Q: How does a small protein grip a site where greasy side chains lie among acidic ones and backbone groups need hydrogen-bond partners? The target is a type III secretion system chaperone from Verrucomicrobium, or possibly one domain of it, and the binder is an 83-residue minibinder.

Target: MDLHEHVNQMLASVSATLGLTGGSAFNLDEGNECIIALEQNLMFMFYLEESTHSLIINLPIAPLPAGPERQEVLMELMAGNYCWNRTEGGTFGFDENTGFLCLNYLVPLPLDPPSQIKGIVEKLADVVAHWRRELPTLAEPWEDTPTPESASFPMLRV

Starting binder: GLEELMKFVKKEVPVLKPEEEFDDEIFIHFLMKRFGVKDARVEIVEEGDIVRKYYDKETGKLLAFIVRNEDGTYTLYVLDKNN

This is the structural model for those sequences.
């Protein structure tokens, strides 16, 4: 089985669902990666791990807060990971190099039919969208009391 | 210009959303991870079809840029780490 070709069949199915037909659709590059950025600030990073016959899907969620709510956010994520209870089969992770919380999902290959990836992508998007709504609620220090922060500086928080 | 920048492009990332929906923090996160940089910044521009440029905040090195395509979609072009 040519895993590279198989994954490209899966990605073609995703492209078609998004209305992208033709040569500039999603394909693995020479590093076995494919990355797309979509509406609602969704970014999908696909990586073919040939040694384990797996497609890894990674979606960034949001920065981990630095304040006192940090522990509560991490506890909620750990509870969500328990038996994949609130991740739809994915796993929350933390990218310590960037400070970002991410959702990871492992797809054992082959996926038959390859078009089953569409349902996986859709449910992962829903998980990220849901947790983004919950994380700002739990993480924002001003949600209990308004803070006098300048509206001009969300970029300084990164 | 654009032709010069394209010589150094390593990866193309389709951006399938309108410009007003861009969250530069997501792109900055991706670029920080890919380039191993500690911080990155965005410059919003109108240089022909180039609408965003992303830089390593410490060195000022250009990491990536976003181009408006003819069909109204966007592409994030990511430069080679070693250019």
């Amino acid at each position: 089985m040519d895993l590279h070709e198989h994954v490209n069949q899966m990605l073609a199915s995703v492209s078609a669902t998004l209305g992208l037909t033709g040569g500039s659709a999603f394909n693995l590059d020479e590093g076995n990666e494919c990355i797309i950025a979509l509406e609602q600030n969704l970014m999908f990073m696909f990586y073919l791990e040939e040694s384990t016959h797996s497609l890894i899907i990674n979606l960034p969620i949001a920065p981990l807060p630095a304040g006192p709510e940090r522990q509560e956010v991490l506890m909620e994520l750990m509870a969500g990971n328990y038996c994949w209870n609130r991740t739809e089969g994915g796993t929350f992770g933390f990218d310590e190099n960037t400070g970002f919380l991410c959702l990871n999902y492992l797809v054992p290959l082959p996926l038959d039919p390859p078009s089953q990836i569409k349902g996986i992508v859709e449910k992962l998007a829903d998980v990220v969208a849901h947790w983004r709504r919950e994380l700002p609620t739990l993480a924002e220090p001003w949600e209990d009391t308004p803070t006098p922060e300048s509206a001009s500086f969300p970029m300084l928080r990164v | 210009g654009l032709e010069e920048l394209m010589k150094f492009v390593k990866k193309e990332v389709p951006v399938l959303k309108p410009e007003e929906e861009f969250d530069d923090e997501i792109f900055i996160h991706f670029l920080m991870k890919r380039f191993g940089v500690k911080d990155a910044r965005v410059e919003i521009v109108e240089e022909g079809d180039i609408v965003r440029k992303y830089y390593d905040k410490e060195t000022g090195k250009l990491l990536a840029f976003i181009v408006r395509n003819e069909d109204g979609t966007y592409t994030l072009y990511v430069l080679d780490k070693n250019n």

A: The binder starts with its first strand, the following loop and its second helix against the site. Each step edits the best design so far, called the baseline. All structures and effects on binding here are computed, and none is measured.

Q: Would F30Y likely compromise the binder's hold on the target?

A: Unlikely; the predicted hold stays about the same. Phe30, in the binder's second helix, rests against the target's Ile35 and Met43. Tyrosine keeps both and also reaches Met45, but its hydroxyl finds no hydrogen-bond partner on the target. The baseline keeps phenylalanine.

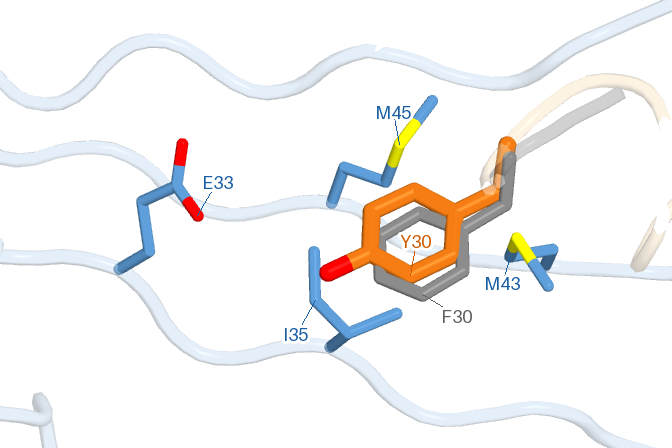
F30Y beside the target's Glu33, Ile35, Met43 and Met45, with the old side chain gray, the new one orange and target residues blue. Dashes in these pictures mark polar contacts in a single prediction; a bond that most other predictions lack is treated as absent in the text.

Q: Tell me what K11R does to affinity for the target.

A: It lowers the predicted affinity. Lys11, in the binder's first strand, forms salt bridges with the target's Asp29 and Glu33 and lies against Ile35. With arginine the binder cannot be placed reliably, so there are no new contacts to compare. Positive charge alone seems insufficient, and lysine stays.

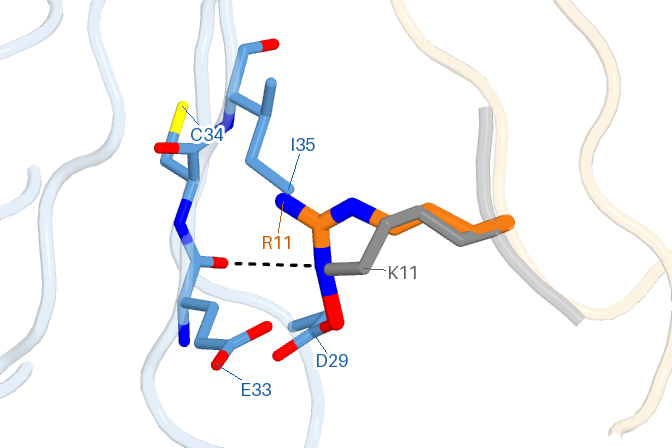
K11R with the target's Asp29, Glu33, Cys34 and Ile35.

Q: Is I26M likely to make the binder stickier?

A: No, likely unchanged. Ile26, in the second helix, touches the target's Met43, Pro60 and Phe100. Methionine keeps the latter two and trades Met43 for Asn41, apparently an even exchange. The edit is not kept.

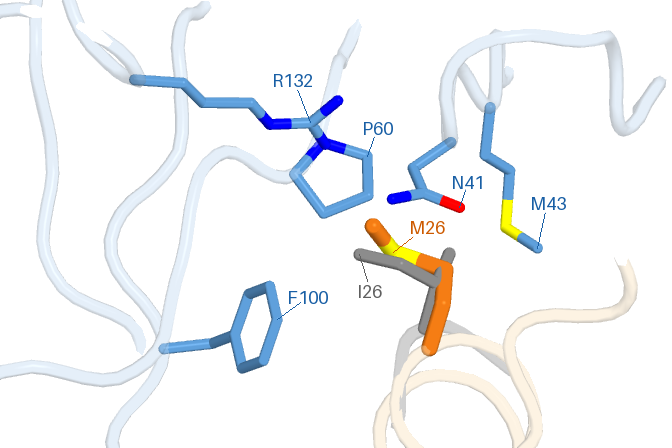
I26M with the target's Asn41, Met43, Pro60, Phe100 and Arg132.

Q: Does K33H make this a better binder?

A: No, it is predicted to be much the same. Lys33, also in the second helix, only grazes the target's Asp95 and Thr98. Histidine hydrogen-bonds to Asp95, but that may be worth little where water competes for both partners. The baseline is unchanged.

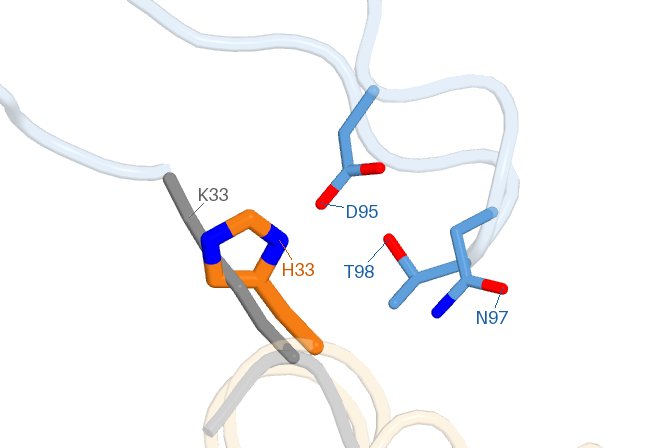
K33H with the target's Asp95, Asn97 and Thr98.

Q: So if I introduce P14E, does binding go down?

A: Yes, predicted binding drops. Pro14, in the first strand, sits against the target's Ile36 and shares a backbone hydrogen bond with Ala37. Glutamate leaves the binding arrangement uncertain. Plausibly, losing the rigid ring and putting a charge beside a nonpolar residue unsettles the strand pairing. Proline stays.

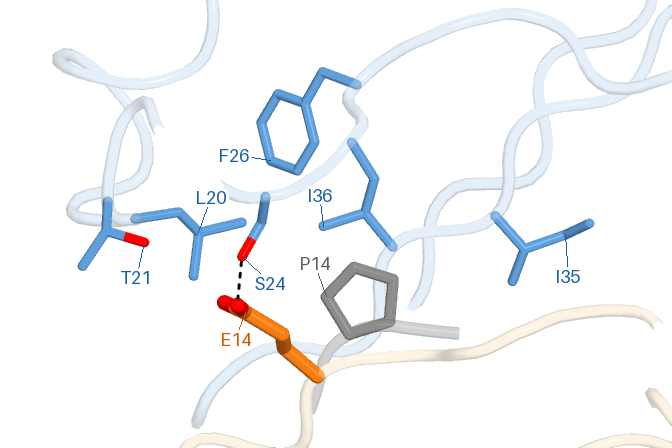
P14E with the target's Leu20, Thr21, Ser24, Phe26, Ile35 and Ile36.

Q: State how D23N alters the interaction.

A: It leaves the modelled interaction essentially unaltered. Asp23, in the binder's loop, touches the target's Asn41 and hydrogen-bonds to it through its own backbone. Asparagine keeps the contact but loses the bond, while the binder's Lys17 loses its packing against the target's Leu38 and Glu39. These losses do not show in the outcome, and the edit is dropped.

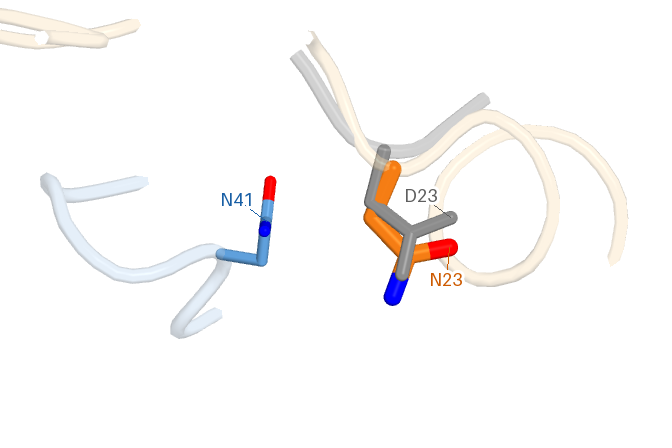
D23N beside the target's Asn41.

Q: Would K11N likely weaken the hold?

A: Yes, the predicted hold weakens. Asparagine is short and neutral, so it cannot replace lysine's salt bridges to the target's Asp29 and Glu33, and no dependable bound structure emerges. Taken with arginine, this suggests the position needs both lysine's charge and its slender shape. Lys11 remains.

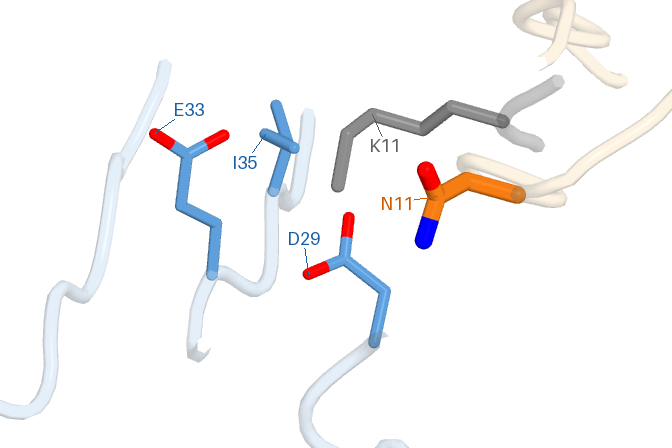
K11N with the target's Asp29, Glu33 and Ile35.

Q: Tell me what K17M does to affinity.

A: It raises the predicted affinity greatly. Lys17, in the binder's loop, lies along the target's Leu38 and Glu39 and hydrogen-bonds to Asn41 and the Leu38 backbone. Methionine gives up those bonds and nestles against Ala37, Leu38, Glu39 and Asn41, while the binder's Glu21 gains a backbone hydrogen bond to Asn41. The likely advantage is that methionine covers this surface without the cost of stripping water from a charged tip. K17M enters the baseline.

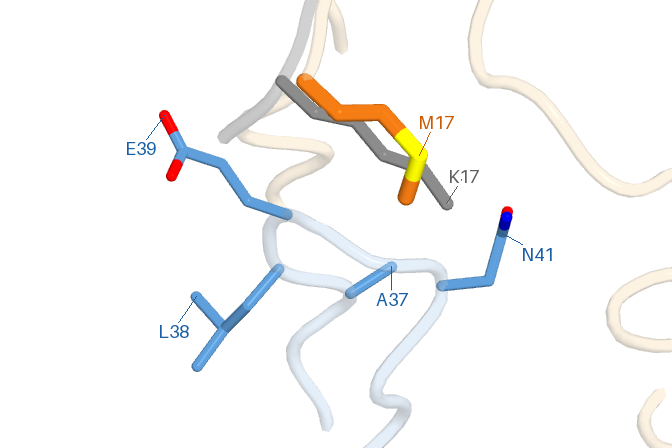
K17M with the target's Ala37, Leu38, Glu39 and Asn41.

Q: Is K33Q likely to make the binder stickier?

A: No, likely about the same. In this baseline, Lys33 forms a salt bridge with the target's Asp95. Glutamine merely brushes Met45, Asp95 and Thr98, and the binder's Lys11 loses a hydrogen bond to the target's Glu33 backbone. That bridge to Asp95 seems dispensable, though lysine is retained.

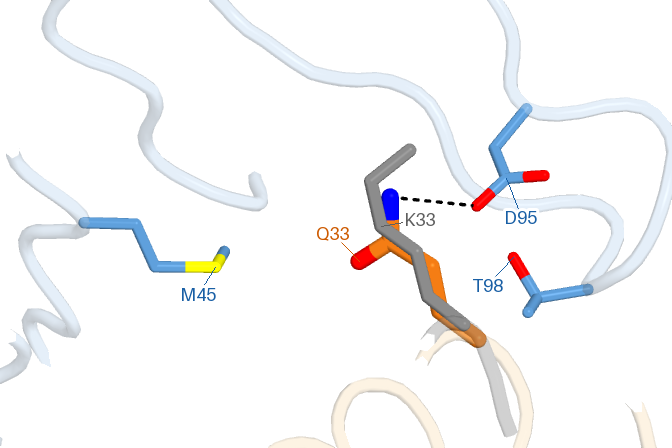
K33Q with the target's Met45, Asp95 and Thr98.

Q: Does L16I make it a better binder?

A: No, it is computed to be about equal. Leu16, in the loop, meets the target's Leu20 and Leu38 and pairs backbones with Ala37. Isoleucine preserves all this and adds a backbone bond to Glu39. The binder's Glu25 gains contact with the target's Pro63 and Phe100, while its Met17 leaves Asn41. Either nonpolar isomer appears to serve, and leucine stays.

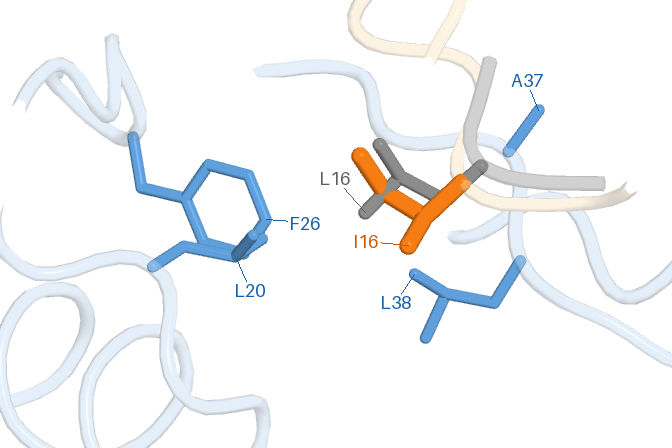
L16I with the target's Leu20, Phe26, Ala37 and Leu38.

Q: If I introduce F30W, does binding go down?

A: Yes, it is predicted to drop. Phe30 now touches the target's Ile35, Met43 and Met45, and tryptophan touches the same residues, so the contacts do not explain the loss. The double ring may be too bulky. The edit is discarded.

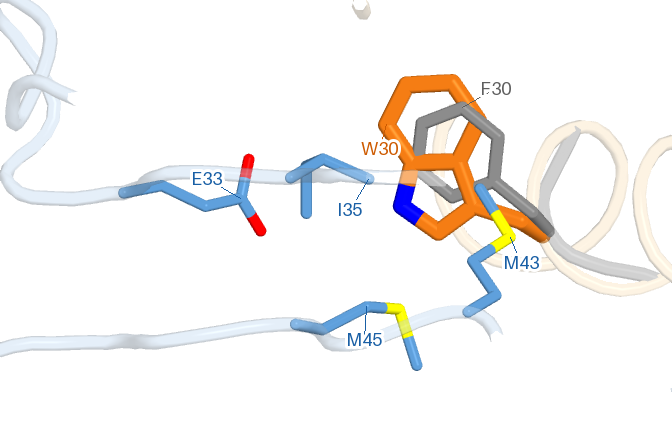
F30W with the target's Glu33, Ile35, Met43 and Met45.

Q: State how I26Y alters the interaction.

A: The modelled interaction is enhanced. Tyrosine keeps isoleucine's contacts with the target's Pro60 and Phe100, leaves Met43, reaches Asn41, Ile61 and Arg132, and hydrogen-bonds to the Ile61 backbone. Elsewhere, the binder's Glu21 bonds to the target's Gln40 backbone, and the backbone of its Val37 bonds to Asn97. Its Met17 and Phe27 lose touch with the target's Ala37 and Met43, respectively.

Methionine at position 26 also reached Asn41 without benefit, so the gain probably comes from the broad ring and its anchoring hydroxyl. I26Y joins K17M in the baseline.

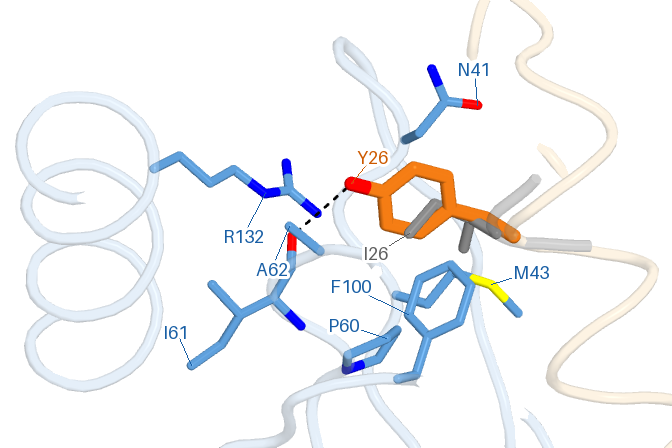
I26Y with the target's Asn41, Met43, Pro60, Ile61, Ala62, Phe100 and Arg132.

Q: Would M17Q likely compromise the hold?

A: Yes, and severely, by the prediction. Glutamine still lies along the target's Leu38 and Glu39, but replaces methionine's packing against Asn41 with a hydrogen bond. The binder's Val37 also loses its bond to the target's Asn97. Lysine and glutamine both bond to Asn41 and both trail methionine, which suggests that nonpolar cover matters more here. Met17 stays.

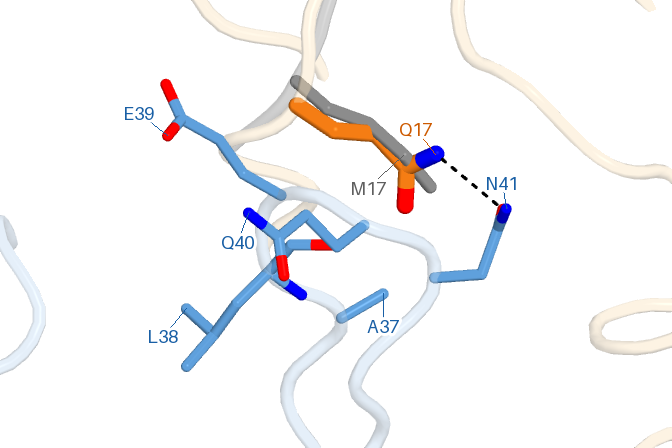
M17Q with the target's Ala37, Leu38, Glu39, Gln40 and Asn41.

Q: Tell me what L16T does to affinity.

A: It sharply lowers the predicted affinity. Leu16 now fits among the target's Gly19, Leu20, Ile36 and Leu38. Threonine loses all that packing and keeps only the backbone bond to Ala37, although the binder's Met17 regains contact with that alanine. Since isoleucine was tolerated, threonine is probably too small and polar for this hollow. Leucine is kept.

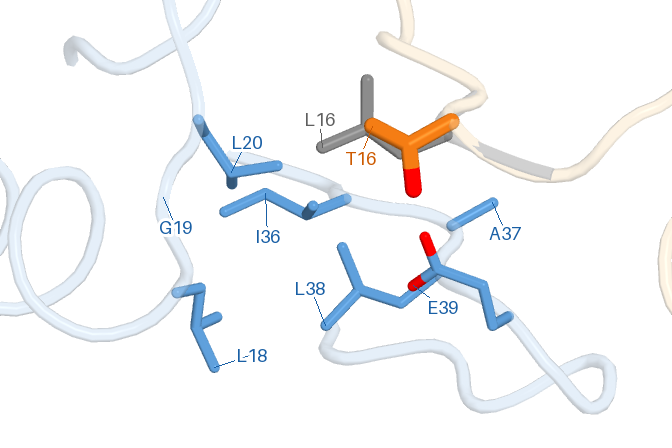
L16T with the target's Leu18, Gly19, Leu20, Ile36, Ala37, Leu38 and Glu39.

Q: On the present baseline, is F30Y likely to make the binder stickier?

A: Yes, likely stickier. Tyrosine keeps phenylalanine's contacts with the target's Ile35, Met43 and Met45, and now also touches and hydrogen-bonds to Glu33. The binder's Tyr26 gains a hydrogen bond to the target's Arg132 as well. The same edit was neutral in the starting design, so the intervening edits may have seated the helix where the hydroxyl can find a partner. F30Y is kept.

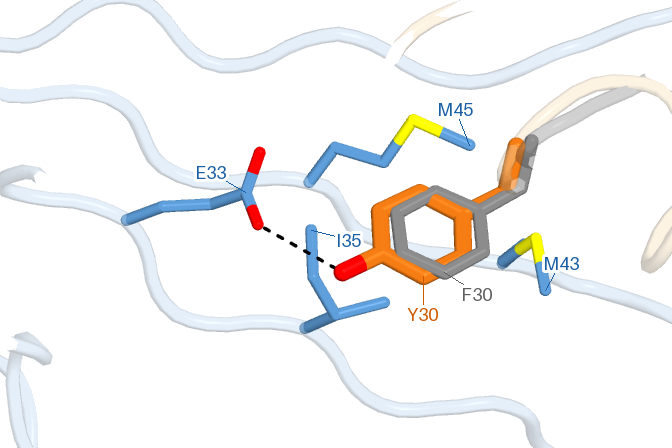
F30Y with the target's Glu33, Ile35, Met43 and Met45.

Q: Which design is best overall?

A: The one carrying K17M, I26Y and F30Y. It is predicted to bind far better than the start, with a confidently modelled interface.

Final binder: GLEELMKFVKKEVPVLMPEEEFDDEYFIHYLMKRFGVKDARVEIVEEGDIVRKYYDKETGKLLAFIVRNEDGTYTLYVLDKNN

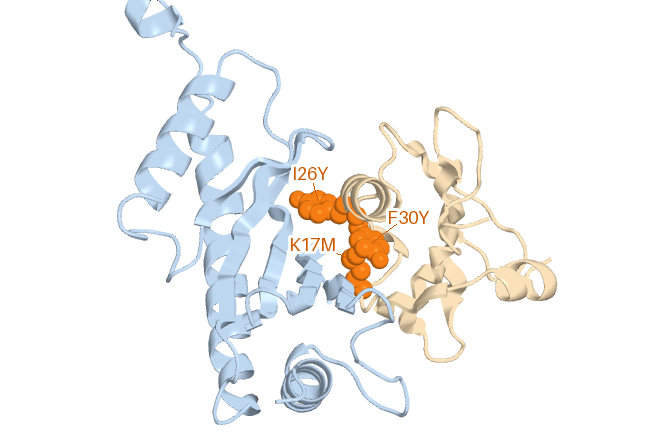
The final complex, with the target pale blue, the binder pale orange and side chains that differ from the start as orange spheres.

Q: What does this target want from a binder?

A: Along the binder's strand and loop, the predictions favor Lys11 against the target's Asp29 and Glu33, with Pro14 and Leu16 pairing backbones with Ala37. Position 16 needs a sizeable nonpolar side chain, either leucine or isoleucine, and position 17 does best with methionine lying across the target's Leu38, Glu39 and Asn41.

On the helix, they favor rings whose hydroxyls have partners: Tyr26 reaching the target's Ile61 backbone and Arg132, and Tyr30 covering Ile35, Met43 and Met45 while bonding to Glu33. Binder positions 23 and 33 tolerate the edits tried without gaining from them. The predictions argue against arginine or asparagine at 11, glutamate at 14, threonine at 16, lysine or glutamine at 17, and tryptophan at 30.